# Designing a minibinder for an AFG1/ZapE family ATPase

The surface this binder covers is a mixed one. Along one edge of the target runs an exposed β-strand whose backbone can pair with a strand from a partner. Beside it, helices present a greasy patch of leucines, with an alanine and a cysteine nearby. Charged residues sit around the rim, mostly acidic, with an arginine on one helix. A good partner has to satisfy all three features at once.

The target is an AFG1/ZapE family ATPase from *Nocardia*; the sequence shown may be one domain of it. Every structure here is modelled, and every change in binding is a prediction, not a measurement.

Target sequence: MGARSLRAIATDGGRLVIDFFALCGVPTSAADYVALAQRFQRWEIRDVPPLSEVPPDWAMRFVNVVDVLYDADRELSLVASSALGELLRGVPGVPDISRLASRLCELSQSSPEITR

Starting binder, a minibinder of 93 residues: HPPRPLSAAELEAARDRLLRRVARRAGLAEAEIEAGVRGDRVVFEFPRITAAQLRRAVEALPDYQVKITFRRPEGRPRIPILEVPARPPRRRR

The two are predicted to dock like this:
Amino acid sequence: MGARSLRAIATDGGRLVIDFFALCGVPTSAADYVALAQRFQRWEIRDVPPLSEVPPDWAMRFVNVVDVLYDADRELSLVASSALGELLRGVPGVPDISRLASRLCELSQSSPEITR
Amino acid sequence: HPPRPLSAAELEAARDRLLRRVARRAGLAEAEIEAGVRGDRVVFEFPRITAAQLRRAVEALPDYQVKITFRRPEGRPRIPILEVPARPPRRRR
């Protein structure tokens, strides 16, 4: 792993449980997330804050890890109290957040036509 | 002190109450949501939901610690799964 040691809450049987700040609040590259995704097939990221309230580089790392997990077809769980609504909204003028919302909701966007 | 575990009947009542709330806010029929109980948590699977509907479902659960899992059931598209504690959140402060 190219970054300093990550502080996971749990690692077992291909499962990674980690706090958002431990994963995205440290200098970690997309390549580091790719390597981690090869080791862990099921991810739980806890204490996800509103991304509008964190430094932009932390928000970018979160988008990068989600993109990596999506491309690797890994199971992703996100745990938060109030931040998930903002995350799912997508924000014009903040393309990283909008792209993330599209990724997370991809399956929902292929729903049958009822109304547009 | 940790509170006592909820009974099966209490868990099912929580599931039914939360299902009605989530469905109403998301604009989904209850039959469109697969609801169940896992341990002390209520679980909702959404085989068909839009991003806006999922956001509204989450917004129906204020102060809950929400877990969303994006899982691909074998041979099927990835779907979102919501999990919350069956016990209501504390409101102090």

In the starting model, the binder's third strand carries much of the interface. The backbones of its Val66, Ile68 and Phe70 hydrogen-bond with those of target Ala80, Leu78 and Leu76. The binder's numbers rise as the target's fall, so the two strands run antiparallel. The binder's second helix lies over the target's leucines, with Val58 against Leu84 and Leu54 against Leu88. At the rim, binder Arg72 and Arg78 form salt bridges with target Asp73, Arg71 with Glu75, Lys67 with Glu44, and Glu59 with Arg89.

Each step below changes one or two binder residues and compares the result with the running best, which at first is the starting design.

## Step 1: F70M

Phe70 sits on the binder's third strand. Its backbone hydrogen-bonds with that of target Leu76, while its aromatic ring rests against Leu104. The mutation swaps the ring for methionine's flexible, unbranched chain.

Per the model, F70M probably impairs recognition of the target, so the running best stays the starting design.

Met70 keeps the backbone pairing and reaches Leu104, Cys105 and Glu106, but the whole binder settles in a somewhat different position. More neighbors do not mean a better fit here. A likely reason is that a flexible chain fills the space less firmly than a rigid ring.

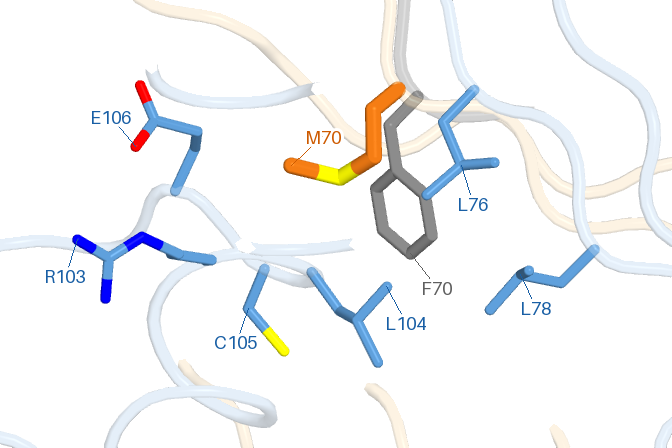
Close-up of F70M beside target Leu76, Leu104, Cys105 and Glu106, with the old side chain in gray, the new one in orange and the target's residues in blue. Throughout, dashed lines are the polar contacts of just the one model drawn; the text follows the consensus of the predictions, so the two can differ.

## Step 2: F70Y

The same phenylalanine, with the same contacts to Leu76 and Leu104, now becomes tyrosine. The ring stays and a hydroxyl is added at its tip.

Of the two, the running best and the F70Y variant, the better predicted binder of the target is the running best. The starting design still stands.

Tyr70 keeps both of the old contacts, while binder Arg55, over on the second helix, loses its contact with target Gly85. The likely cost is the hydroxyl, a polar group brought into largely greasy surroundings.

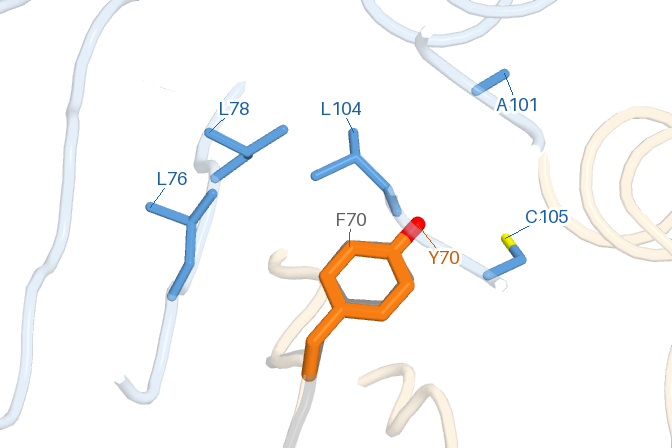
Close-up of F70Y beside target Leu76, Ala101, Leu104 and Cys105.

## Step 3: I49L and T50Y

These neighbors lie in the loop just before the binder's second helix. Ile49 only grazes target Ser108, and Thr50 has no lasting contact with the target. One mutation reshapes a greasy side chain; the other adds a large aromatic one.

Mutant I49L/T50Y: target binding is predicted to be preserved. The pair is not carried forward.

Leu49 makes slight contact with Leu107 and Ser108, and Tyr50 lies against Gln109 and Pro112. The added aromatic contact brings no predicted gain, perhaps because it lies at the edge of the interface.

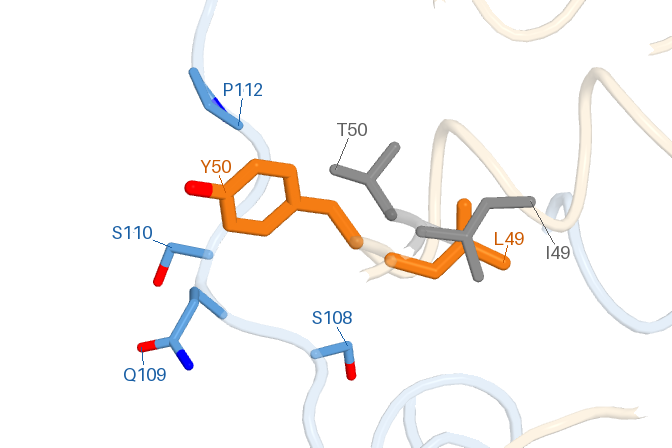
Close-up of I49L and T50Y beside target Ser108, Gln109, Ser110 and Pro112.

## Step 4: I49G

Ile49 again, with its light touch on target Ser108. This time the side chain is removed altogether, leaving glycine.

annotation // I49G // probably a neutral change. The starting design remains the running best.

Gly49 still brushes Ser108 and Gln109, and binder Phe70 picks up a contact with target Leu78. The simplest reading is that the isoleucine side chain was doing little in this pose, so little is lost with it.

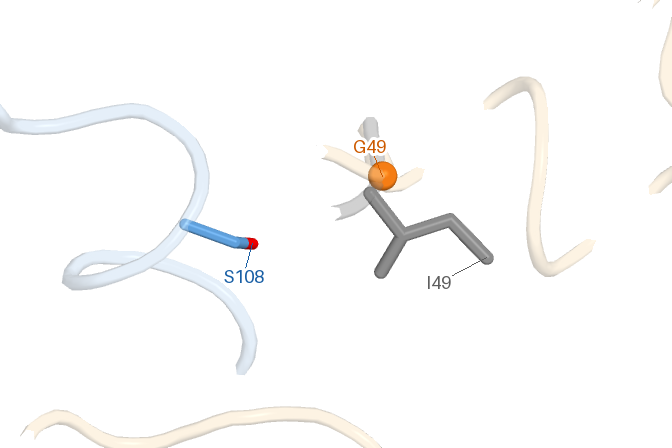
Close-up of I49G beside target Ser108.

## Step 5: P62A and I68L

Pro62 is in the loop leading into the third strand and has no lasting contact with the target. Ile68, on that strand, pairs by backbone with target Leu78 and sets its side chain against Leu84. The first mutation trades a rigid proline for a small alanine; the second moves the branch point of a greasy side chain while keeping its size.

If P62A and I68L were made together, binding of this binder to the target would probably be improved. The double mutant becomes the running best.

Ala62 now lightly touches Ser81 and Ser82. Leu68 keeps its backbone bond but gives up its close contact with Leu84. Elsewhere, binder Val58 reaches Leu88, Phe70 reaches Ser108 and Pro77 reaches Ser110, while Arg55 leaves Gly85. The gain may come from this wider resettling, but the two mutations came together, so neither can be given the credit.

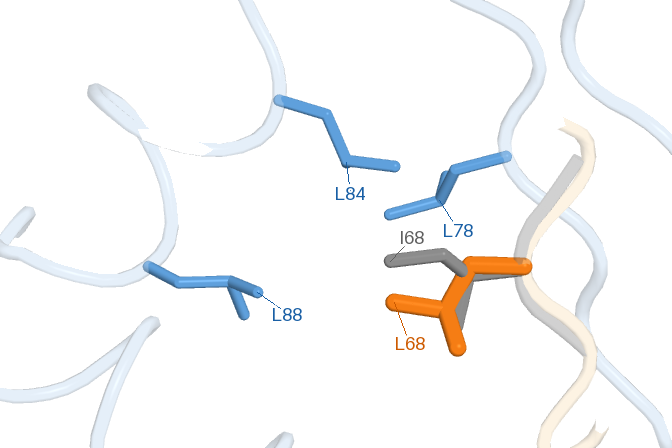
Close-up of I68L beside target Leu78, Leu84 and Leu88.

## Step 6: F70S and P80S

In the running best, Phe70 pairs with Leu76 through its backbone and lies against target Leu104, Leu107 and Ser108. Pro80, on the binder's fourth strand, also rests on Ser108. Both become serine, which is small and polar.

Applied to this binder, F70S with P80S is predicted to be detrimental to binding the target. The running best keeps Phe70 and Pro80.

Ser70 retains only the backbone bond, and Ser80 makes slight contact with Leu104, Cys105 and Leu107. The binder shifts, and both Pro77 and Arg78 lose contacts with the target. Losing greasy surface beside the leucines is a likely cause, though the pair cannot be split.

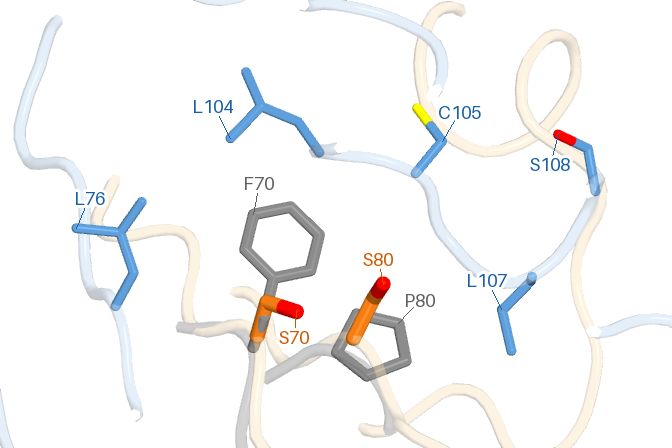
Close-up of F70S and P80S beside target Leu76, Leu104, Cys105, Leu107 and Ser108.

## Step 7: E59V and L68V

Glu59, on the binder's second helix, forms a salt bridge with target Arg89. Leu68 holds its backbone bond to Leu78. Both become valine, so one site loses its charge and the other loses some length.

Per the model, E59V with L68V probably impairs recognition of the target, and neither is carried forward.

Val59 only skims Gly85. Val68 keeps the backbone bond and leans on Leu84, but binder Arg55, Phe70 and Pro77 each lose a contact. Valine cannot pair with an arginine's charge, which may account for part of the drop; the share due to L68V is unknown.

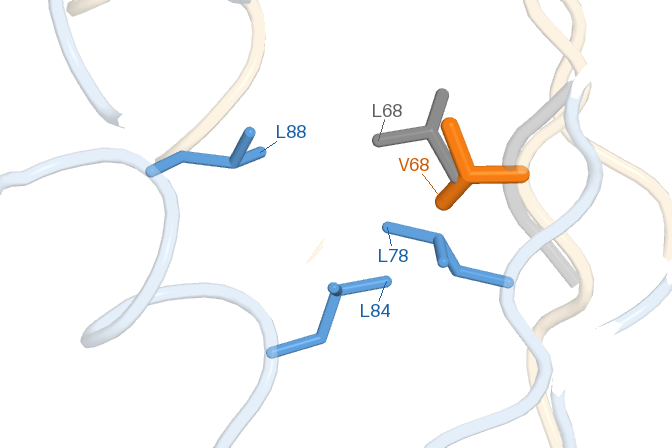
Close-up of L68V beside target Leu78, Leu84 and Leu88.

## Step 8: K67L and I79F

Lys67, on the third strand, forms a salt bridge with target Glu44 and lies along Ser77 and Val79, although target Arg15, of like charge, is also near. Ile79, on the fourth strand, grazes Ser108. The mutations replace a charged chain with a greasy one, and a greasy chain with a larger aromatic one.

Of the two, the running best and the K67L/I79F variant, the better predicted binder of the target is the running best, by a large margin. It stays in place.

Leu67 still lies against Glu44 and Ser77, and Phe79 makes only slight contact with Leu107. Leucine can neither pair with the glutamate's charge nor hydrogen-bond to its polar neighbors, a plausible part of the loss, but I79F may contribute too.

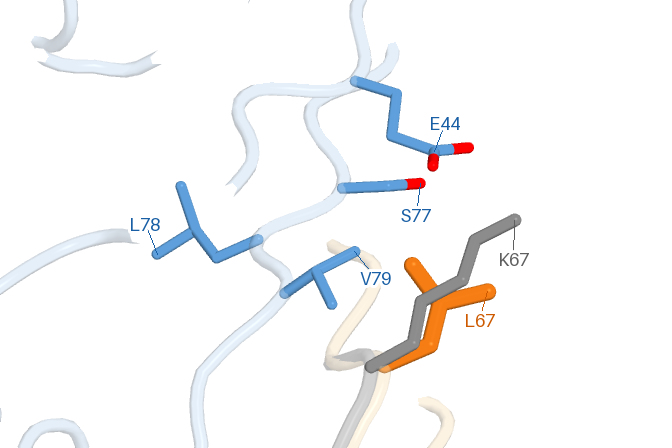
Close-up of K67L beside target Glu44, Ser77 and Val79.

## Step 9: L68Q

Leu68 sits mid-strand, its backbone bonded to that of target Leu78. The mutation keeps a side chain of similar size but makes it polar.

Mutant L68Q: target binding is predicted to be strongly diminished. Leu68 stays in the running best.

The model gives no trustworthy placement for this variant, so there are no new contacts to read. The likely reason is polarity: glutamine's amide is poorly suited to a place near Leu84 and Leu88.

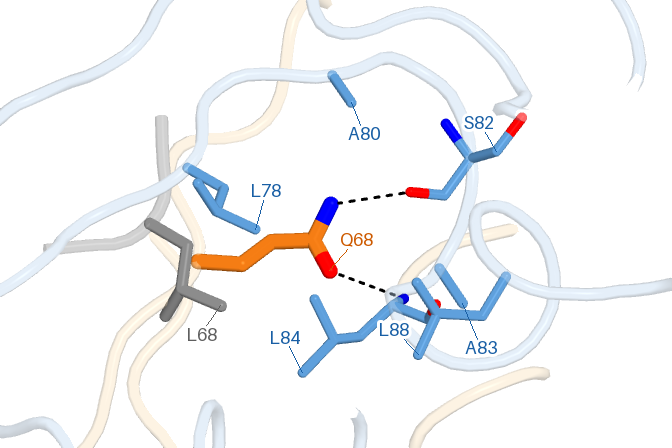
Close-up of L68Q beside target Leu78, Leu84 and Leu88.

## Step 10: F70L and R78Y

Phe70 has its backbone bond to Leu76 and its ring against Leu104, Leu107 and Ser108. Arg78, in the loop before the fourth strand, forms a salt bridge with target Asp73, hydrogen-bonds to the backbone of Leu107 and lies against that residue. The mutations exchange an aromatic ring for a smaller greasy chain, and a positive charge for a neutral ring.

annotation // F70L + R78Y // probably a worse binder. The running best does not change.

Leu70 keeps only the backbone bond, and Tyr78 rests on target Tyr70 without the salt bridge. Loss of the charge pair with Asp73 is one likely cause, and loss of the ring at position 70 may be another; this pair cannot separate them.

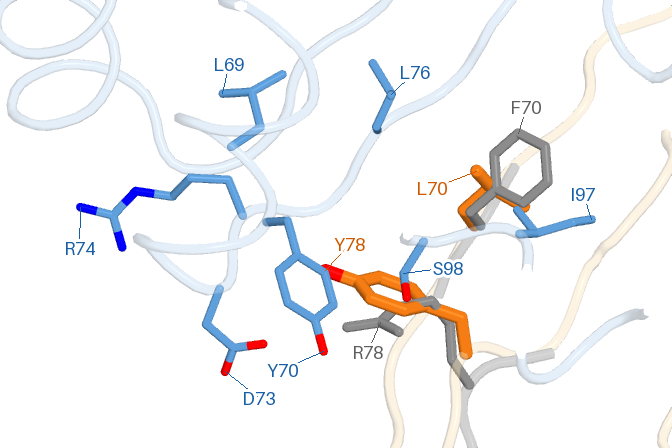
Close-up of R78Y and F70L beside target Tyr70, Asp73 and Leu76, with the old binder laid onto the new pose.

## Step 11: E59Y

Glu59 still holds its salt bridge with target Arg89. The mutation puts a bulky, uncharged aromatic in its place.

If E59Y were made, binding of this binder to the target would probably be badly compromised. Glu59 is retained.

Tyr59 finds no lasting contact, and the binder moves. Phe70 and Pro80 both come away from Ser108, and Pro77 from Ser110. A likely reason is that tyrosine gives up the charge pair and brings bulk that finds no place on the target.

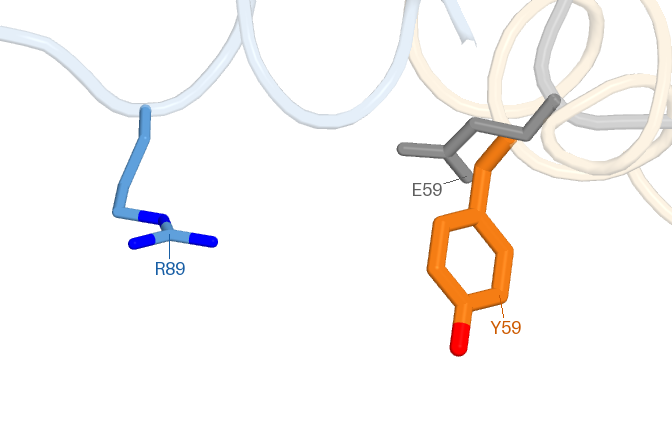
Close-up of E59Y beside target Arg89.

## Step 12: R55Y and R71E

Arg55, on the second helix, lies against target Leu88 and Arg89. Arg71, near the end of the third strand, lies along Glu75. The first mutation replaces a charge with an aromatic ring; the second reverses a charge.

Applied to this binder, R55Y with R71E is predicted to be detrimental to binding the target. Both arginines stay.

Tyr55 contacts Gly85 and Arg89 and hydrogen-bonds to the latter, but Glu59 loses its salt bridge with that same arginine. Glu71 now sits near target Glu75, and this clash of like charges is a plausible contributor, though R55Y is not cleared.

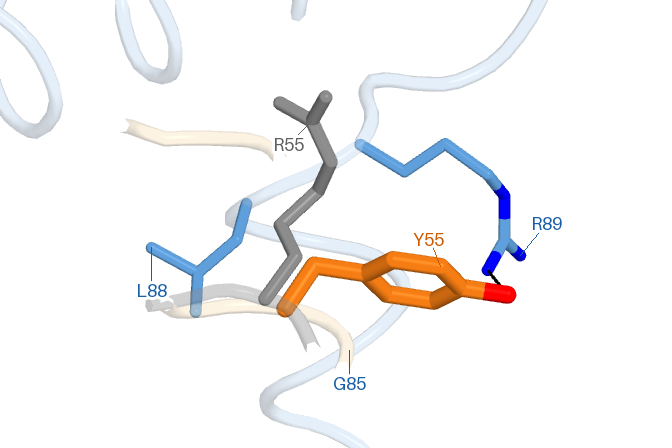
Close-up of R55Y beside target Gly85, Leu88 and Arg89.

## Step 13: T69S

Thr69, on the third strand, rests on target Glu75 and hydrogen-bonds to Ser77. Serine keeps the hydroxyl and drops one methyl group.

Per the model, T69S probably impairs recognition of the target, and by a large amount. Thr69 stays.

Ser69 lies against Ser77, but the hydrogen bond and the contact with Glu75 are gone, as are outlying contacts made by Phe70, Pro77 and Pro80. The missing methyl probably costs some contact, yet so small a change does not fully explain so large a drop.

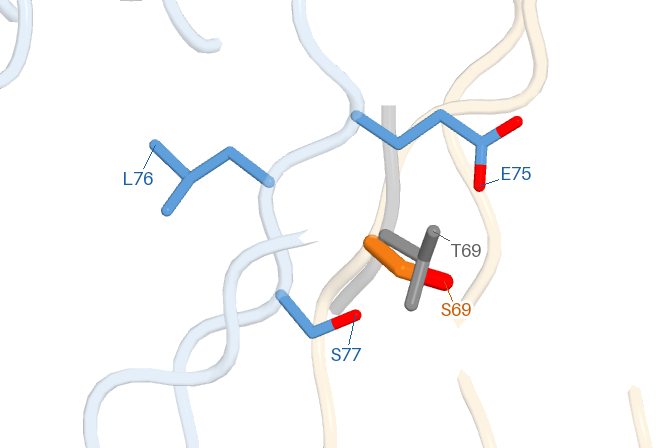
Close-up of T69S beside target Glu75 and Ser77.

## Step 14: V58M

Val58, on the second helix, sits against target Leu84 and Leu88. Methionine is also greasy, but longer and more flexible.

Of the two, the running best and the V58M variant, the better predicted binder of the target is the variant. It becomes the running best.

Met58 keeps both leucines and adds Ser98. The binder also takes up a new position: Ala51 gains a backbone hydrogen bond with Ser108, Ile49 and Leu54 meet Leu107, and Arg55 leaves Leu88 and Arg89. The longer chain probably fills more of the greasy groove.

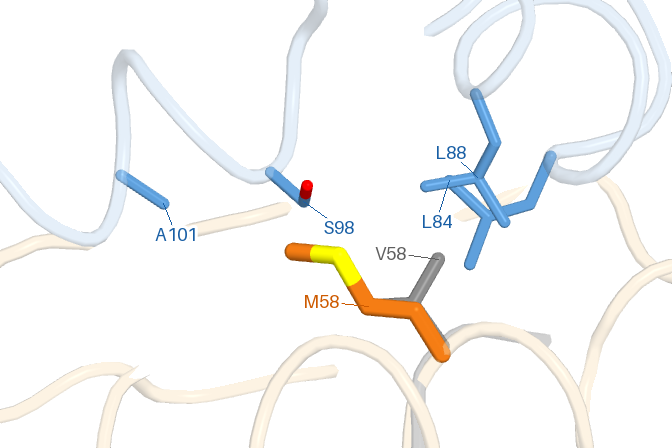
Close-up of V58M beside target Leu84, Leu88 and Ser98, with the old binder laid onto the new pose.

## Step 15: M58L

Met58 now touches Leu84, Leu88 and Ser98. Leucine is greasy too, but shorter and branched.

Mutant M58L: target binding is predicted to be preserved. Met58 stays in the running best.

Leu58 meets the same three residues. Binder Arg55 loses a hydrogen bond to Ser98, while Thr50 gains contact with Ser110. Either side chain seems large and greasy enough for this spot.

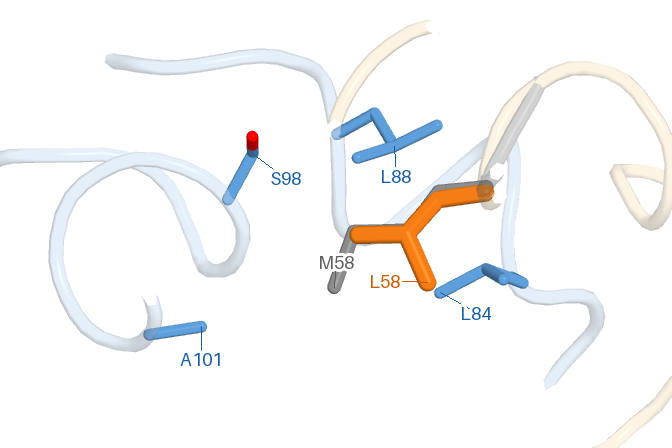
Close-up of M58L beside target Leu84, Leu88 and Ser98.

## Step 16: E59N and P77V

In the present pose Glu59 no longer holds Arg89 and only skims Leu88, while Pro77, in a loop, just grazes Cys105. Asparagine removes a charge; valine replaces a rigid ring with a branched chain.

annotation // E59N + P77V // probably a neutral change. The running best keeps its original residues.

Asn59 skims Leu88 as before, Val77 has no lasting contact, and Thr50 meets Ser110. With so little contact at either site beforehand, there was probably little to lose.

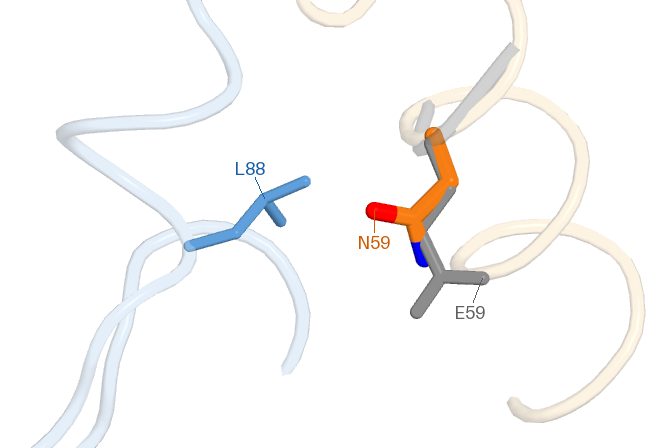
Close-up of E59N beside target Leu88.

## Step 17: T50S and K67Q

Thr50 lightly touches Leu107 and Ser108. Lys67 has its salt bridge with Glu44 and lies against Val79. One mutation trims a methyl; the other exchanges a charged chain for a neutral polar one.

If T50S and K67Q were made, binding of this binder to the target would probably be untouched. The pair is not carried forward.

Ser50 rests on Ser111. Gln67 stays against Val79 and hydrogen-bonds to Ser77, which may make up for the lost salt bridge.

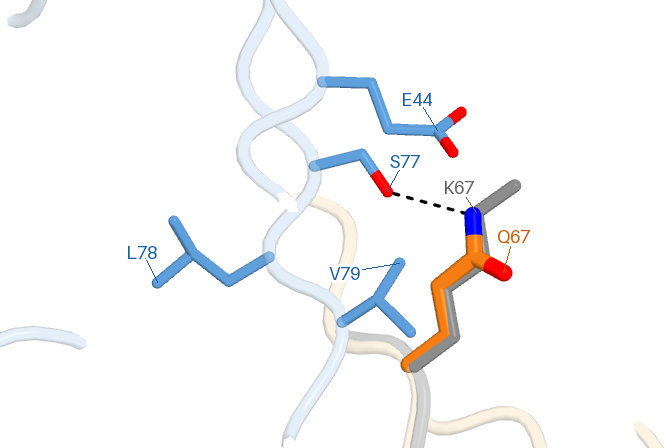
Close-up of K67Q beside target Glu44, Ser77 and Val79.

## Step 18: A51V and F70M

Ala51, at the start of the second helix, hydrogen-bonds through its backbone with Ser108 and lies against Gln109. Phe70 is now well buried, touching Leu76, Leu78, Ala101, Leu104 and Cys105. The mutations add bulk at one site and replace the ring at the other.

Applied to this binder, A51V with F70M is predicted to be strongly detrimental to binding the target. The running best is unchanged.

Val51 moves onto Leu88 without its bond to Ser108. Met70 keeps its backbone bond but loses the side-chain contacts, and the binder shifts, costing Arg55 its salt bridge with Asp96. Loss of the buried ring is a likely factor, with A51V a possible partner.

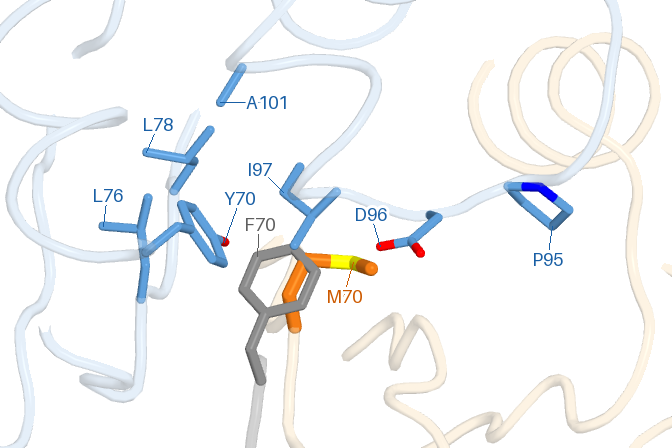
Close-up of F70M beside target Leu76, Leu78 and Ala101.

## The overall best design

The best design is the one reached at V58M. It differs from the start by P62A, I68L and V58M, and is predicted to bind far better than the start.

Final binder: HPPRPLSAAELEAARDRLLRRVARRAGLAEAEIEAGVRGDRVVFEFPRITAAQLRRAMEALADYQVKLTFRRPEGRPRIPILEVPARPPRRRR

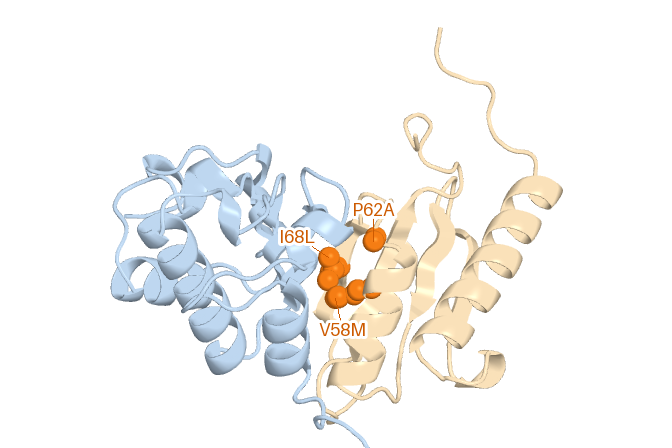
The whole final complex, with the target in pale blue, the binder in pale orange and the side chains that differ from the start as orange spheres.

## What this target wants from a binder

The predictions favor a binder strand that pairs with the target's exposed edge, through the backbones of residues 66, 68 and 70. The side chains on that strand still matter. Position 70 wants phenylalanine: methionine and tyrosine each fare worse alone, and serine and leucine fall in losing pairs. Position 68 wants a greasy residue. Leucine belongs to a winning pair, glutamine alone is strongly disfavored, and valine appears only in a losing pair. Threonine at 69 is worth keeping, since even serine is costly.

On the helix, position 58 favors a long or bulky greasy chain against Leu84 and Leu88; methionine beats valine, and leucine matches methionine.

At the rim, charge should complement the target. Arginines at 72 and 78 face Asp73, though 72 is never varied and 78 only within a losing pair. Position 67 seems to accept lysine or glutamine, while leucine there sits in a losing pair. An acidic residue at 71, facing Glu75, is best avoided, with the same doubt. Position 59 depends on the pose: tyrosine is very costly while glutamate holds Arg89, yet asparagine is tolerated, in a pair, once that bond is gone.

The loop at 49 and 50 is forgiving in the variants tried. The predictions advise against spending effort there before the strand, the greasy groove and the charged rim are satisfied.